# A helical minibinder for Buchnera aphidicola TusD

The starting design was an 87-residue, three-helix minibinder that laid its first and third helices against TusD, a sulfurtransferase complex subunit from Buchnera aphidicola. All structures and effects on binding described here were computed, and none was tested experimentally.

Target sequence: MKYVIIVMSSPYGGEKSRSAFLFSNNLLSLGHTIDIVFFYSHGVLNANSMIYVANDDCNILHEWEKLHQNFQVPLHICINSSLKRGLINHKQSVMLEYKRSHISSCFILSGFMELFHAIQKTDRVIQF

Starting design: GEEEDKKIKKLFKKLFKAMEEFLDLLLEARAKGSTNDPEVQKKIQKAQKRIEKLIEKIKKKVSDEELKKKAKEAKEAVISVIKKLLN

Predicted starting complex, target first:
């Protein structure tokens, strides 16, 4: 089965982002495919490389990076949602002469139309 | 001309903004479990109707076949998203 996973929840103050990661990892382990994991709204905070969680068992950014590295799952982050929350990637940081990017290089900036097309092509959509 | 191109660009900007608002409504309704709420359904239908009106307006004003195709693809994407997210 092909899945699109939409993550709308912040990794801070709740369990939904961790649930999204665990669900995604379980799907891939069972032989299903994930067309994209799309981070939208507050979910874009999962990609923030400048914020650390003081919990050694739950570094959500590191877990998403491992998921991408192990299974080659595309991780997409909404451009508008990230900009509204002050997150910029490497290319944006170079253009603005900023010293660092806020977004891990494992994530791809995408717009709403990319999500529309992914939903159109997939078998199932699971939202967190 | 240049003025006509500006009008067409504005119409596509309105269309994409309407599509973004439509998706936000659907995802919010799914997250709350309120997709069967009559007021939520009314908002979704209104948003869909606005998208359809913008698509028809673009199709009437645009002579470029590639731009007409983009407007048609936007309609198909909206229909597919409704099917996937509400069914």
């Amino acid at each position: 089965m092909k899945y699109v996973i939409i993550v709308m929840s912040s990794p801070y103050g709740g369990e939904k982002s961790r649930s999204a990661f665990l669900f995604s990892n379980n799907l891939l382990s069972l032989g299903h495919t994930i067309d994209i994991v799309f981070f939208y709204s507050h979910g874009v905070l999962n990609a923030n490389s400048m914020i650390y969680v003081a919990n050694d068992d739950c570094n959500i950014l590191h877990e998403w990076e491992k998921l991408h590295q192990n299974f080659q799952v595309p991780l997409h982050i909404c451009i508008n949602s990230s900009l509204k929350r002050g997150l910029i990637n490497h290319k944006q940081s170079v253009m603005l002469e900023y010293k660092r990017s806020h977004i891990s290089s494992c994530f791809i900036l995408s717009g709403f139309m990319e999500l529309f097309h992914a939903i159109q092509k997939t078998d199932r959509v699971i939202q967190f | 001309g240049e003025e006509e191109d500006k009008k067409i660009k504005k119409l596509f900007k309105k269309l994409f903004k309407a599509m973004e608002e439509f998706l936000d409504l659907l995802l919010e309704a799914r997250a709350k479990g309120s997709t069967n709420d009559p007021e939520v359904q009314k908002k979704i239908q209104k948003a869909q109707k606005r998208i359809e009106k913008l698509i028809e307006k673009i199709k009437k004003k645009v002579s470029d076949e590639e731009l007409k195709k983009k407007a048609k693809e936007a309609k198909e994407a909206v229909i597919s998203v409704i099917k996937k997210l509400l069914n």

The binder's Met19, Glu20, Leu23 and Val81 covered a greasy stretch of target helix formed by Phe112, Met113, Leu115, Phe116 and Ile119. Binder Leu27 lay against target Met8, Tyr40 and Gln127, while binder Ser80 and Leu85 met target Gln120 and Val125, respectively. Three binder side chains supplied hydrogen bonds: Asp24 to target Tyr40, Arg30 to target Gln127 and the Val125 backbone, and Lys84 to the backbone of target Ile119, Gln120 and Thr122.

Every mutation below was made in the binder, and each variant was built from and compared with the best design so far.

Variant 1. Asp24 to Asn and Glu76 to Gln left the modeled likelihood of binding about the same. Asn24 kept the hydrogen bond to target Tyr40, suggesting that this bond did not need a charge, and Gln76 only grazed target Gln120, as glutamate had. Binder Arg30 lost its bond to the target's Val125 backbone but settled against Gln127, and binder Ala31 reached target Met8. Neither mutation was kept.

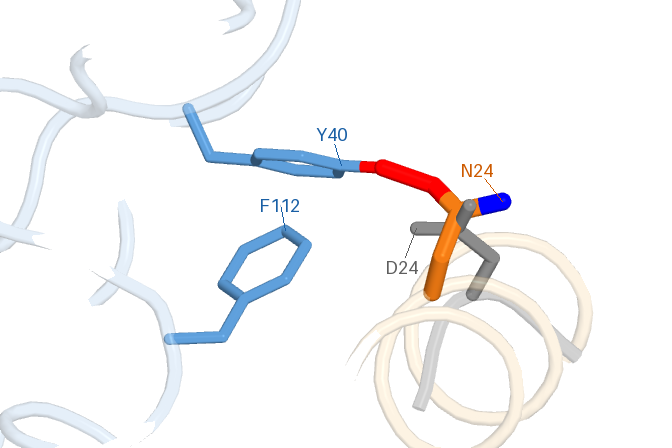
Asp24 to Asn near target Tyr40 and Phe112, with the old side chain in gray, the new one in orange and target residues in blue. In every panel, a dashed line is a polar contact in that particular model; a bond that most other predictions lack is treated as absent in the text.

Variant 2. With Phe16 to Tyr and Ala77 to Leu, the model rated the design more likely to bind. Phe16 had only brushed target Met113, whereas Tyr16 rested on it. Ala77 had hardly reached target Phe116 and Gln120, but the longer leucine lay against both and against His117. Fuller coverage of the target helix probably helped, though the two contributions could not be separated. This became the best design so far.

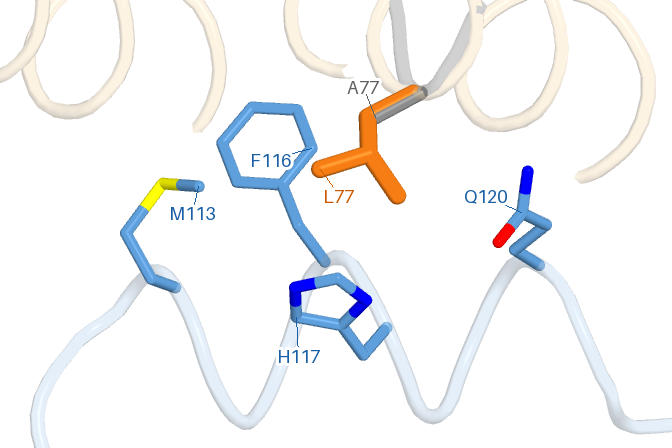
Ala77 to Leu beside target Met113, Phe116, His117 and Gln120.

Variant 3. Leu27 to Pro and Leu77 to Gln made binding much less likely, by the model. Proline, which tends to disrupt helices, lost leucine's contacts with target Ile6 and Tyr40 and the backbone hydrogen bond to Gln127. Gln77 bonded to target Gln120 but left Phe116 and His117, and binder Tyr16 and Met19 came off target Met113. A new salt bridge from binder Glu20 to target Lys84 apparently could not offset the lost packing.

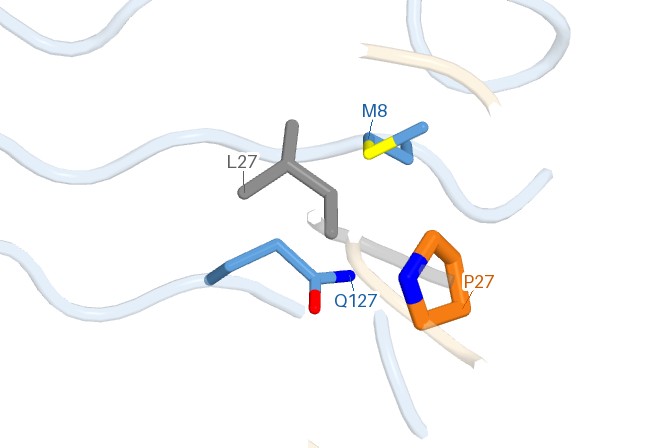
Leu27 to Pro near target Met8 and Gln127, with the old binder laid onto the new pose.

Variant 4. Four mutations, Glu20 to Arg, Glu28 to Arg, Leu77 to Val and Lys84 to Glu, gave a design predicted to be far less likely to bind. Glu84 lost lysine's hydrogen bonds to the target backbone, as expected for a carboxylate facing carbonyl oxygens. Val77 retained only target Phe116, Arg20 lacked glutamate's bond to target Asn80, and Arg28 stayed peripheral. The binder shifted, loosening its hold on target Val125 and Gln127.

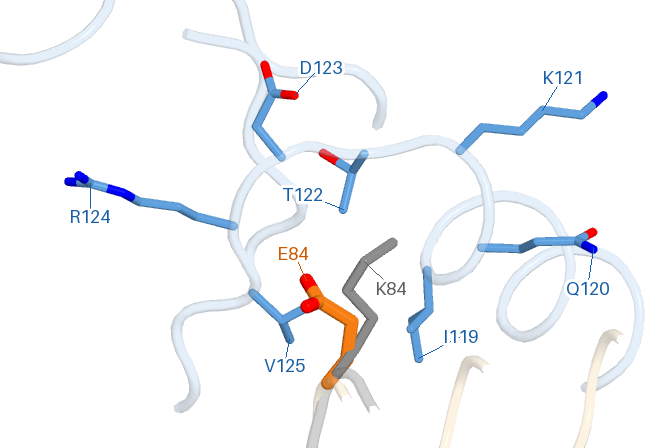
Lys84 to Glu beside the target segment from Ile119 to Val125.

Variant 5. After Leu27 to Phe and Leu85 to Phe, the design was less likely to bind in the model. Both rings reached more of the target, Phe27 adding Leu115 and Phe85 adding Ile119. Binder Arg30, however, lost its hydrogen bonds to target Val125 and Gln127. The extra bulk may have disturbed the fit along this strand.

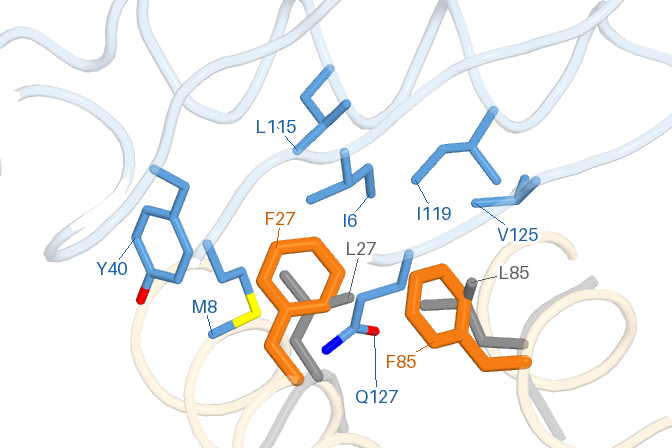
Leu27 to Phe and Leu85 to Phe among target Ile6, Met8, Tyr40, Leu115, Ile119, Val125 and Gln127.

Variant 6. The model judged Met19 to Gln with Leu27 to Ile much less likely to bind. It could not place this variant reliably, so the new contacts were unknown. Glutamine put a polar group where methionine had covered target Met113 and Phe116. Isoleucine branches closer to the backbone than leucine and may have fitted poorly between target Met8 and Tyr40.

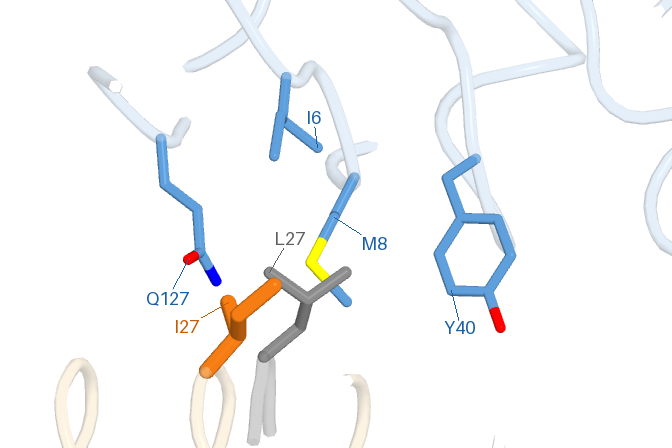
Leu27 to Ile near target Ile6, Met8, Tyr40 and Gln127, with the variant laid onto the earlier pose.

Variant 7. Glu4 to Met, Glu20 to Lys, Glu21 to Ala and Val81 to Leu together made the design more likely to bind, by the model. Positions 4 and 21 had no lasting target contact before or after. Lys20 still lay on target Phe112, but gave up the bond to target Asn80 and sat near the like charge of target Lys84. Leu81 met target Phe116 and Ile119, as valine had. It may have filled that space better, but the contacts did not explain the gain. All four mutations were carried forward.

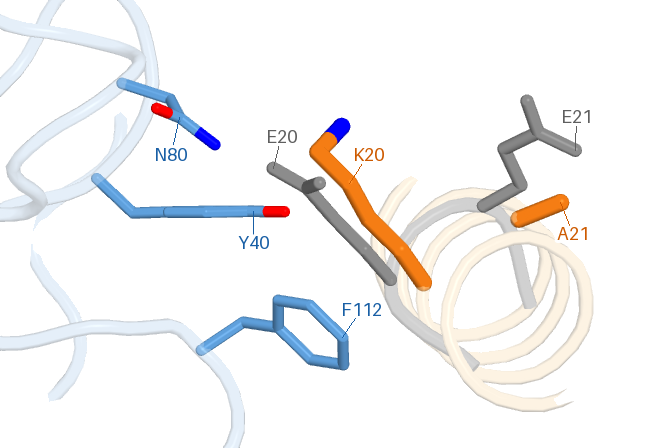
Glu20 to Lys and Glu21 to Ala, with target Tyr40, Asn80 and Phe112.

Variant 8. Binding became far less likely in the model with Asp24 to Glu and Arg30 to Tyr. The longer Glu24 touched target Tyr40 and Phe112 but no longer hydrogen-bonded to the tyrosine. Tyr30 leaned on target Gln127 without replacing arginine's bonds to that residue and the Val125 backbone. Nonspecific packing seemed a poor substitute for these polar links.

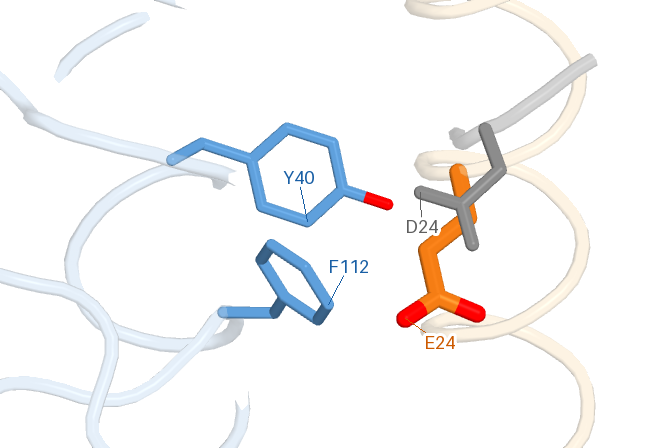
Asp24 to Glu beside target Tyr40 and Phe112.

Variant 9. Combining Leu27 to Phe, Val78 to Leu, Ser80 to Asn and Leu81 to Val produced a design much less likely to bind, according to the model. Phe27 added target Ile6 and Leu115 to leucine's contacts. Binder Asn80 stayed on target Gln120, Val81 stayed on target Phe116 and Ile119, and position 78 remained outside the interface. The contacts did not account for the drop, although Phe27 had also featured in variant 5.

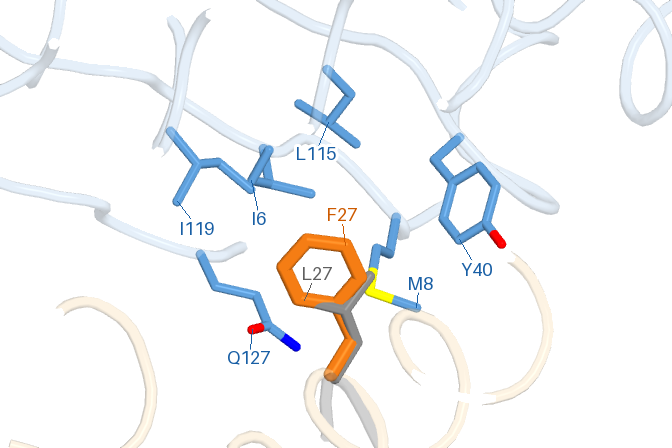
Leu27 to Phe among target Ile6, Met8, Tyr40, Leu115, Ile119 and Gln127.

Variant 10. Tyr16 to Val, Asp24 to Phe, Arg30 to Gln and Leu81 to Trp sharply lowered the modeled likelihood of binding. No dependable complex emerged. Phenylalanine could not repeat aspartate's bond to target Tyr40, and valine and glutamine were shorter than the residues that had reached target Met113 and Val125. Tryptophan may also have crowded target Phe116 and Ile119.

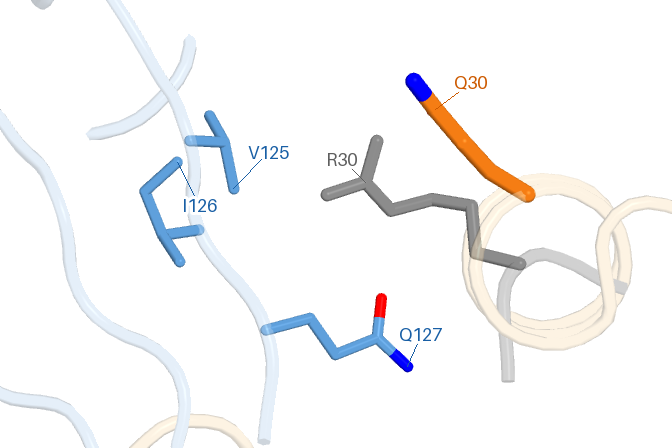
Arg30 to Gln near target Val125, Ile126 and Gln127, with the variant laid onto the earlier pose.

Variant 11. A variant carrying Asp24 to Val, Leu27 to Trp, Ala31 to Asp and Leu77 to Phe was predicted to be far less likely to bind. Its placement was uncertain. Valine removed the side chain that bonded to target Tyr40, and aspartate added charge at the fringe near target Gln127. The two aromatic rings may have been too large for sites that leucine had filled.

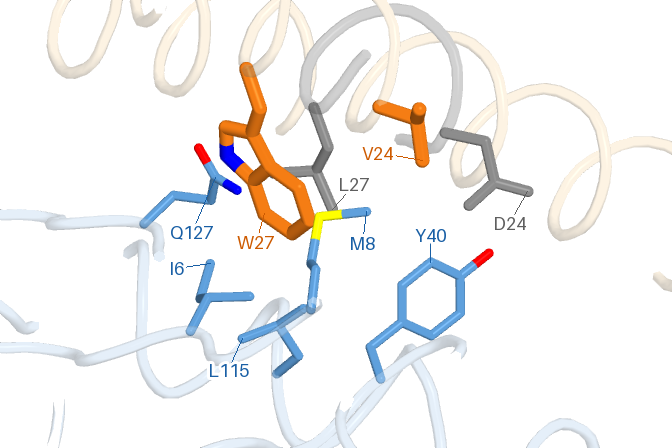
Leu27 to Trp and Asp24 to Val, with target Ile6, Met8, Tyr40, Leu115 and Gln127.

Variant 12. Ser63 to Pro and Lys70 to Arg left the design about as likely to bind, by the model. Neither position, one in a loop and one in the third helix, engaged the target before or after. The mutations were not retained.

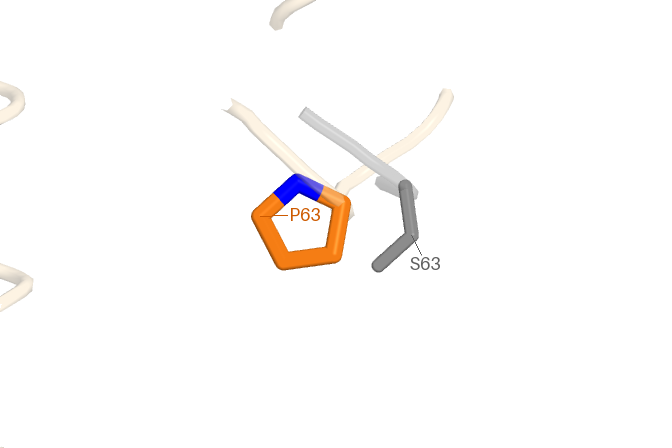
Ser63 to Pro, with no target residue close enough to be drawn.

Variant 13. With Tyr16 to Phe and Leu23 to Asn, the model found binding much less likely. It offered no trustworthy arrangement of the two proteins. Phe16 had been present in the starting design, which made Asn23 the likelier cause. It put a small polar amide where leucine had nestled against target Tyr40, Leu115 and Phe116.

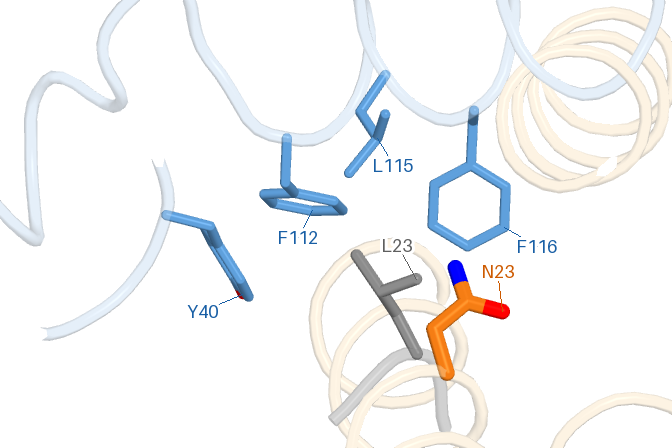
Leu23 to Asn near target Tyr40, Phe112, Leu115 and Phe116, with the variant laid onto the earlier pose.

Variant 14. The modeled chance of binding hardly moved with Val78 to Thr and Asn87 to Gln. Position 78 lay between interface residues of the third helix without engaging the target, and position 87, at the chain's end, was also uninvolved. The best design so far stood.

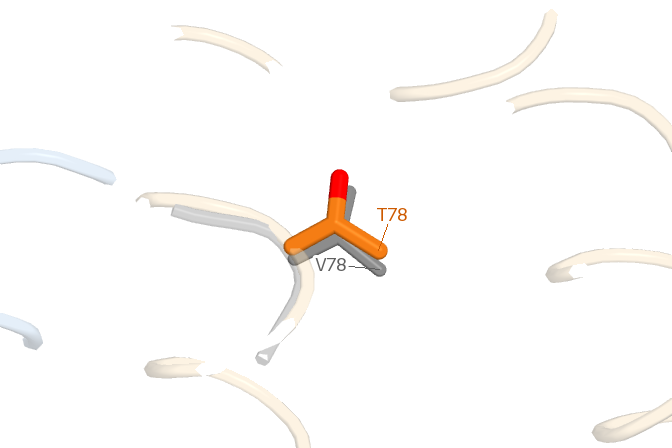
Val78 to Thr, with no target residue within drawing range.

Variant 15. Leu27 to Val and Leu77 to Thr yielded a design far less likely to bind in the model. Val27 kept target Met8 and Gln127 but no longer reached Tyr40. Thr77 held target Phe116 and bonded to Gln120 but lost His117, and binder Met19 left target Met113. The shorter side chains probably underfilled the interface, despite a new hydrogen bond from binder Lys20 to target Tyr40.

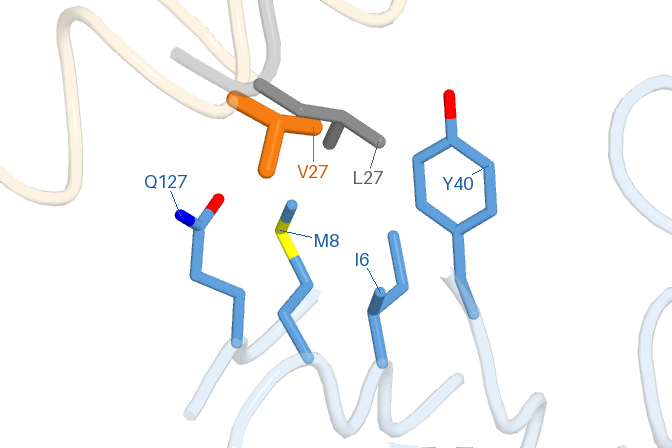
Leu27 to Val among target Ile6, Met8, Tyr40 and Gln127.

Variant 16. Glu39 to Ser and Lys57 to Gln made binding neither more nor less likely to any clear degree, by the model. Both sat in the second helix and had no persistent target contact in either form. They were not carried forward.

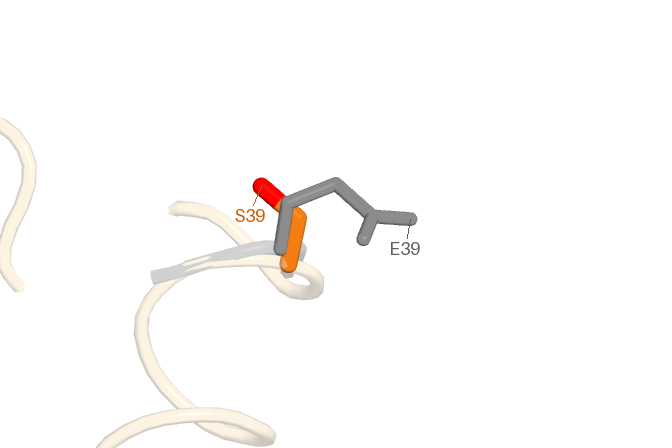
Glu39 to Ser, with no target residue near enough to appear.

Variant 17. The model rated the combination of Met19 to Ala, Leu27 to Tyr, Glu76 to Met and Leu77 to Phe much less likely to bind. It settled on no reliable binding position. Alanine removed most of the side chain that had covered target Met113 and Phe116, while the rings at 27 and 77 may have caused crowding. Position 76 had only skimmed target Gln120.

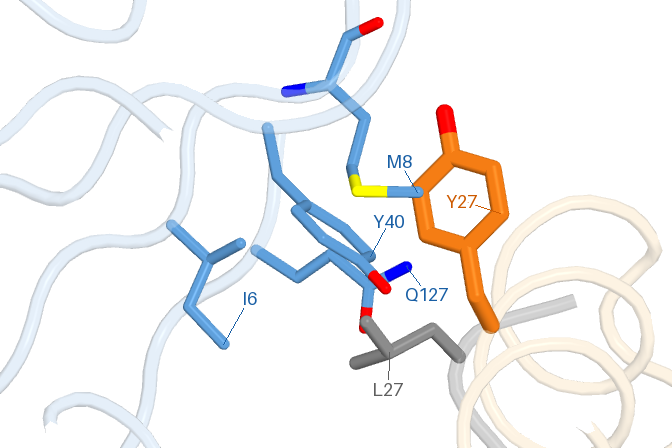
Leu27 to Tyr near target Ile6, Met8, Tyr40 and Gln127, with the variant laid onto the earlier pose.

Variant 18. After Lys20 to Arg, Leu77 to Phe, Leu81 to Val and Lys84 to Pro, binding was predicted to be far less likely. The docking was too uncertain to interpret. Arg20 preserved the charge, but the other mutations reshaped the face covering target Phe116 to Gln120. Proline could not make lysine's bonds to the target backbone and may have distorted the third helix.

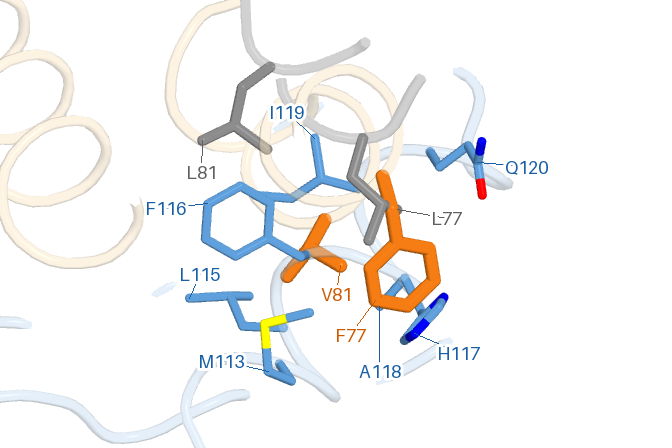
Leu77 to Phe and Leu81 to Val near the target helix from Met113 to Gln120, with the variant laid onto the earlier pose.

Variant 19. Leu27 to Tyr, Leu77 to Val, Lys84 to Met and Leu85 to Asn left the design much less likely to bind, by the model. Again the complex could not be modeled with confidence. Methionine lacked the amino group that had bonded to the target backbone, and asparagine replaced a hydrophobic contact with target Val125. The altered shapes at 27 and 77 may have added to the loss.

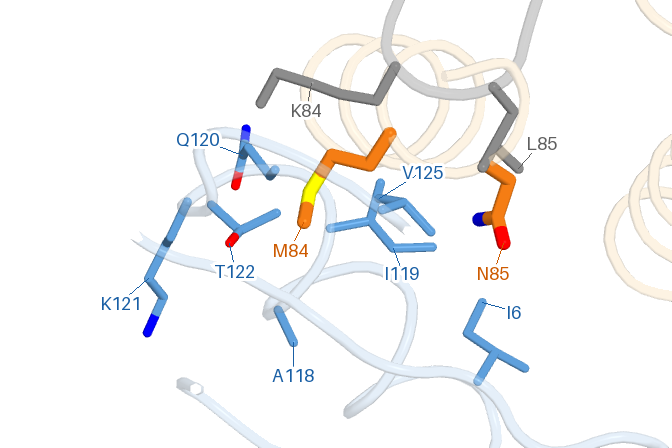
Lys84 to Met and Leu85 to Asn near target Ile119, Gln120, Thr122 and Val125, with the variant laid onto the earlier pose.

The best design overall was variant 7, which was modeled with a confident interface and as more likely to bind than the start. It carried Tyr16 and Leu77 from variant 2, together with Met4, Lys20, Ala21 and Leu81.

Final design: GEEMDKKIKKLFKKLYKAMKAFLDLLLEARAKGSTNDPEVQKKIQKAQKRIEKLIEKIKKKVSDEELKKKAKEAKELVISLIKKLLN

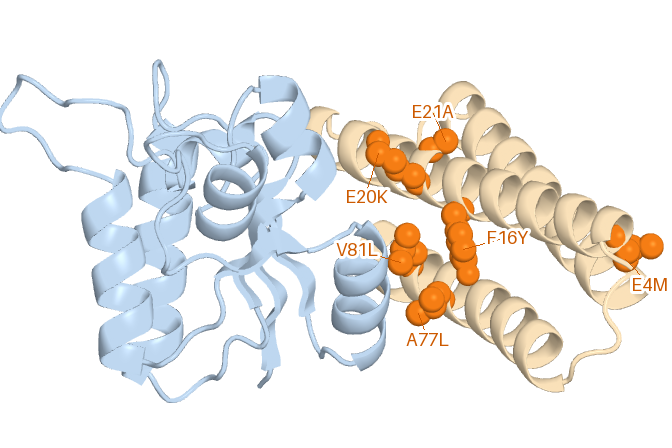
The final complex, with the target in pale blue, the binder in pale orange and the side chains that differ from the start as orange spheres.

The predictions favored close hydrophobic coverage of the target helix from Phe112 to Gln120, provided by binder Tyr16, Met19, Leu23, Leu77 and Leu81. They also favored leucine at binder position 27, against target Met8, Tyr40 and Gln127, and at 85, against target Val125. Around this core, the preferred polar residues were a short hydrogen-bonding side chain at binder 24 (Asp or Asn) for target Tyr40, arginine at 30 for the target's Val125 and Gln127, and lysine at 84 for the backbone at the end of the target helix.

Because mutations always came in groups, these preferences were inferences. The predictions argued against polar or shortened side chains in the core, proline in the contacting helices, aromatic rings at 27 and 77, and replacement of binder Arg30 or Lys84. Every variant that replaced Leu27 was predicted to bind less well, even when it touched more of the target.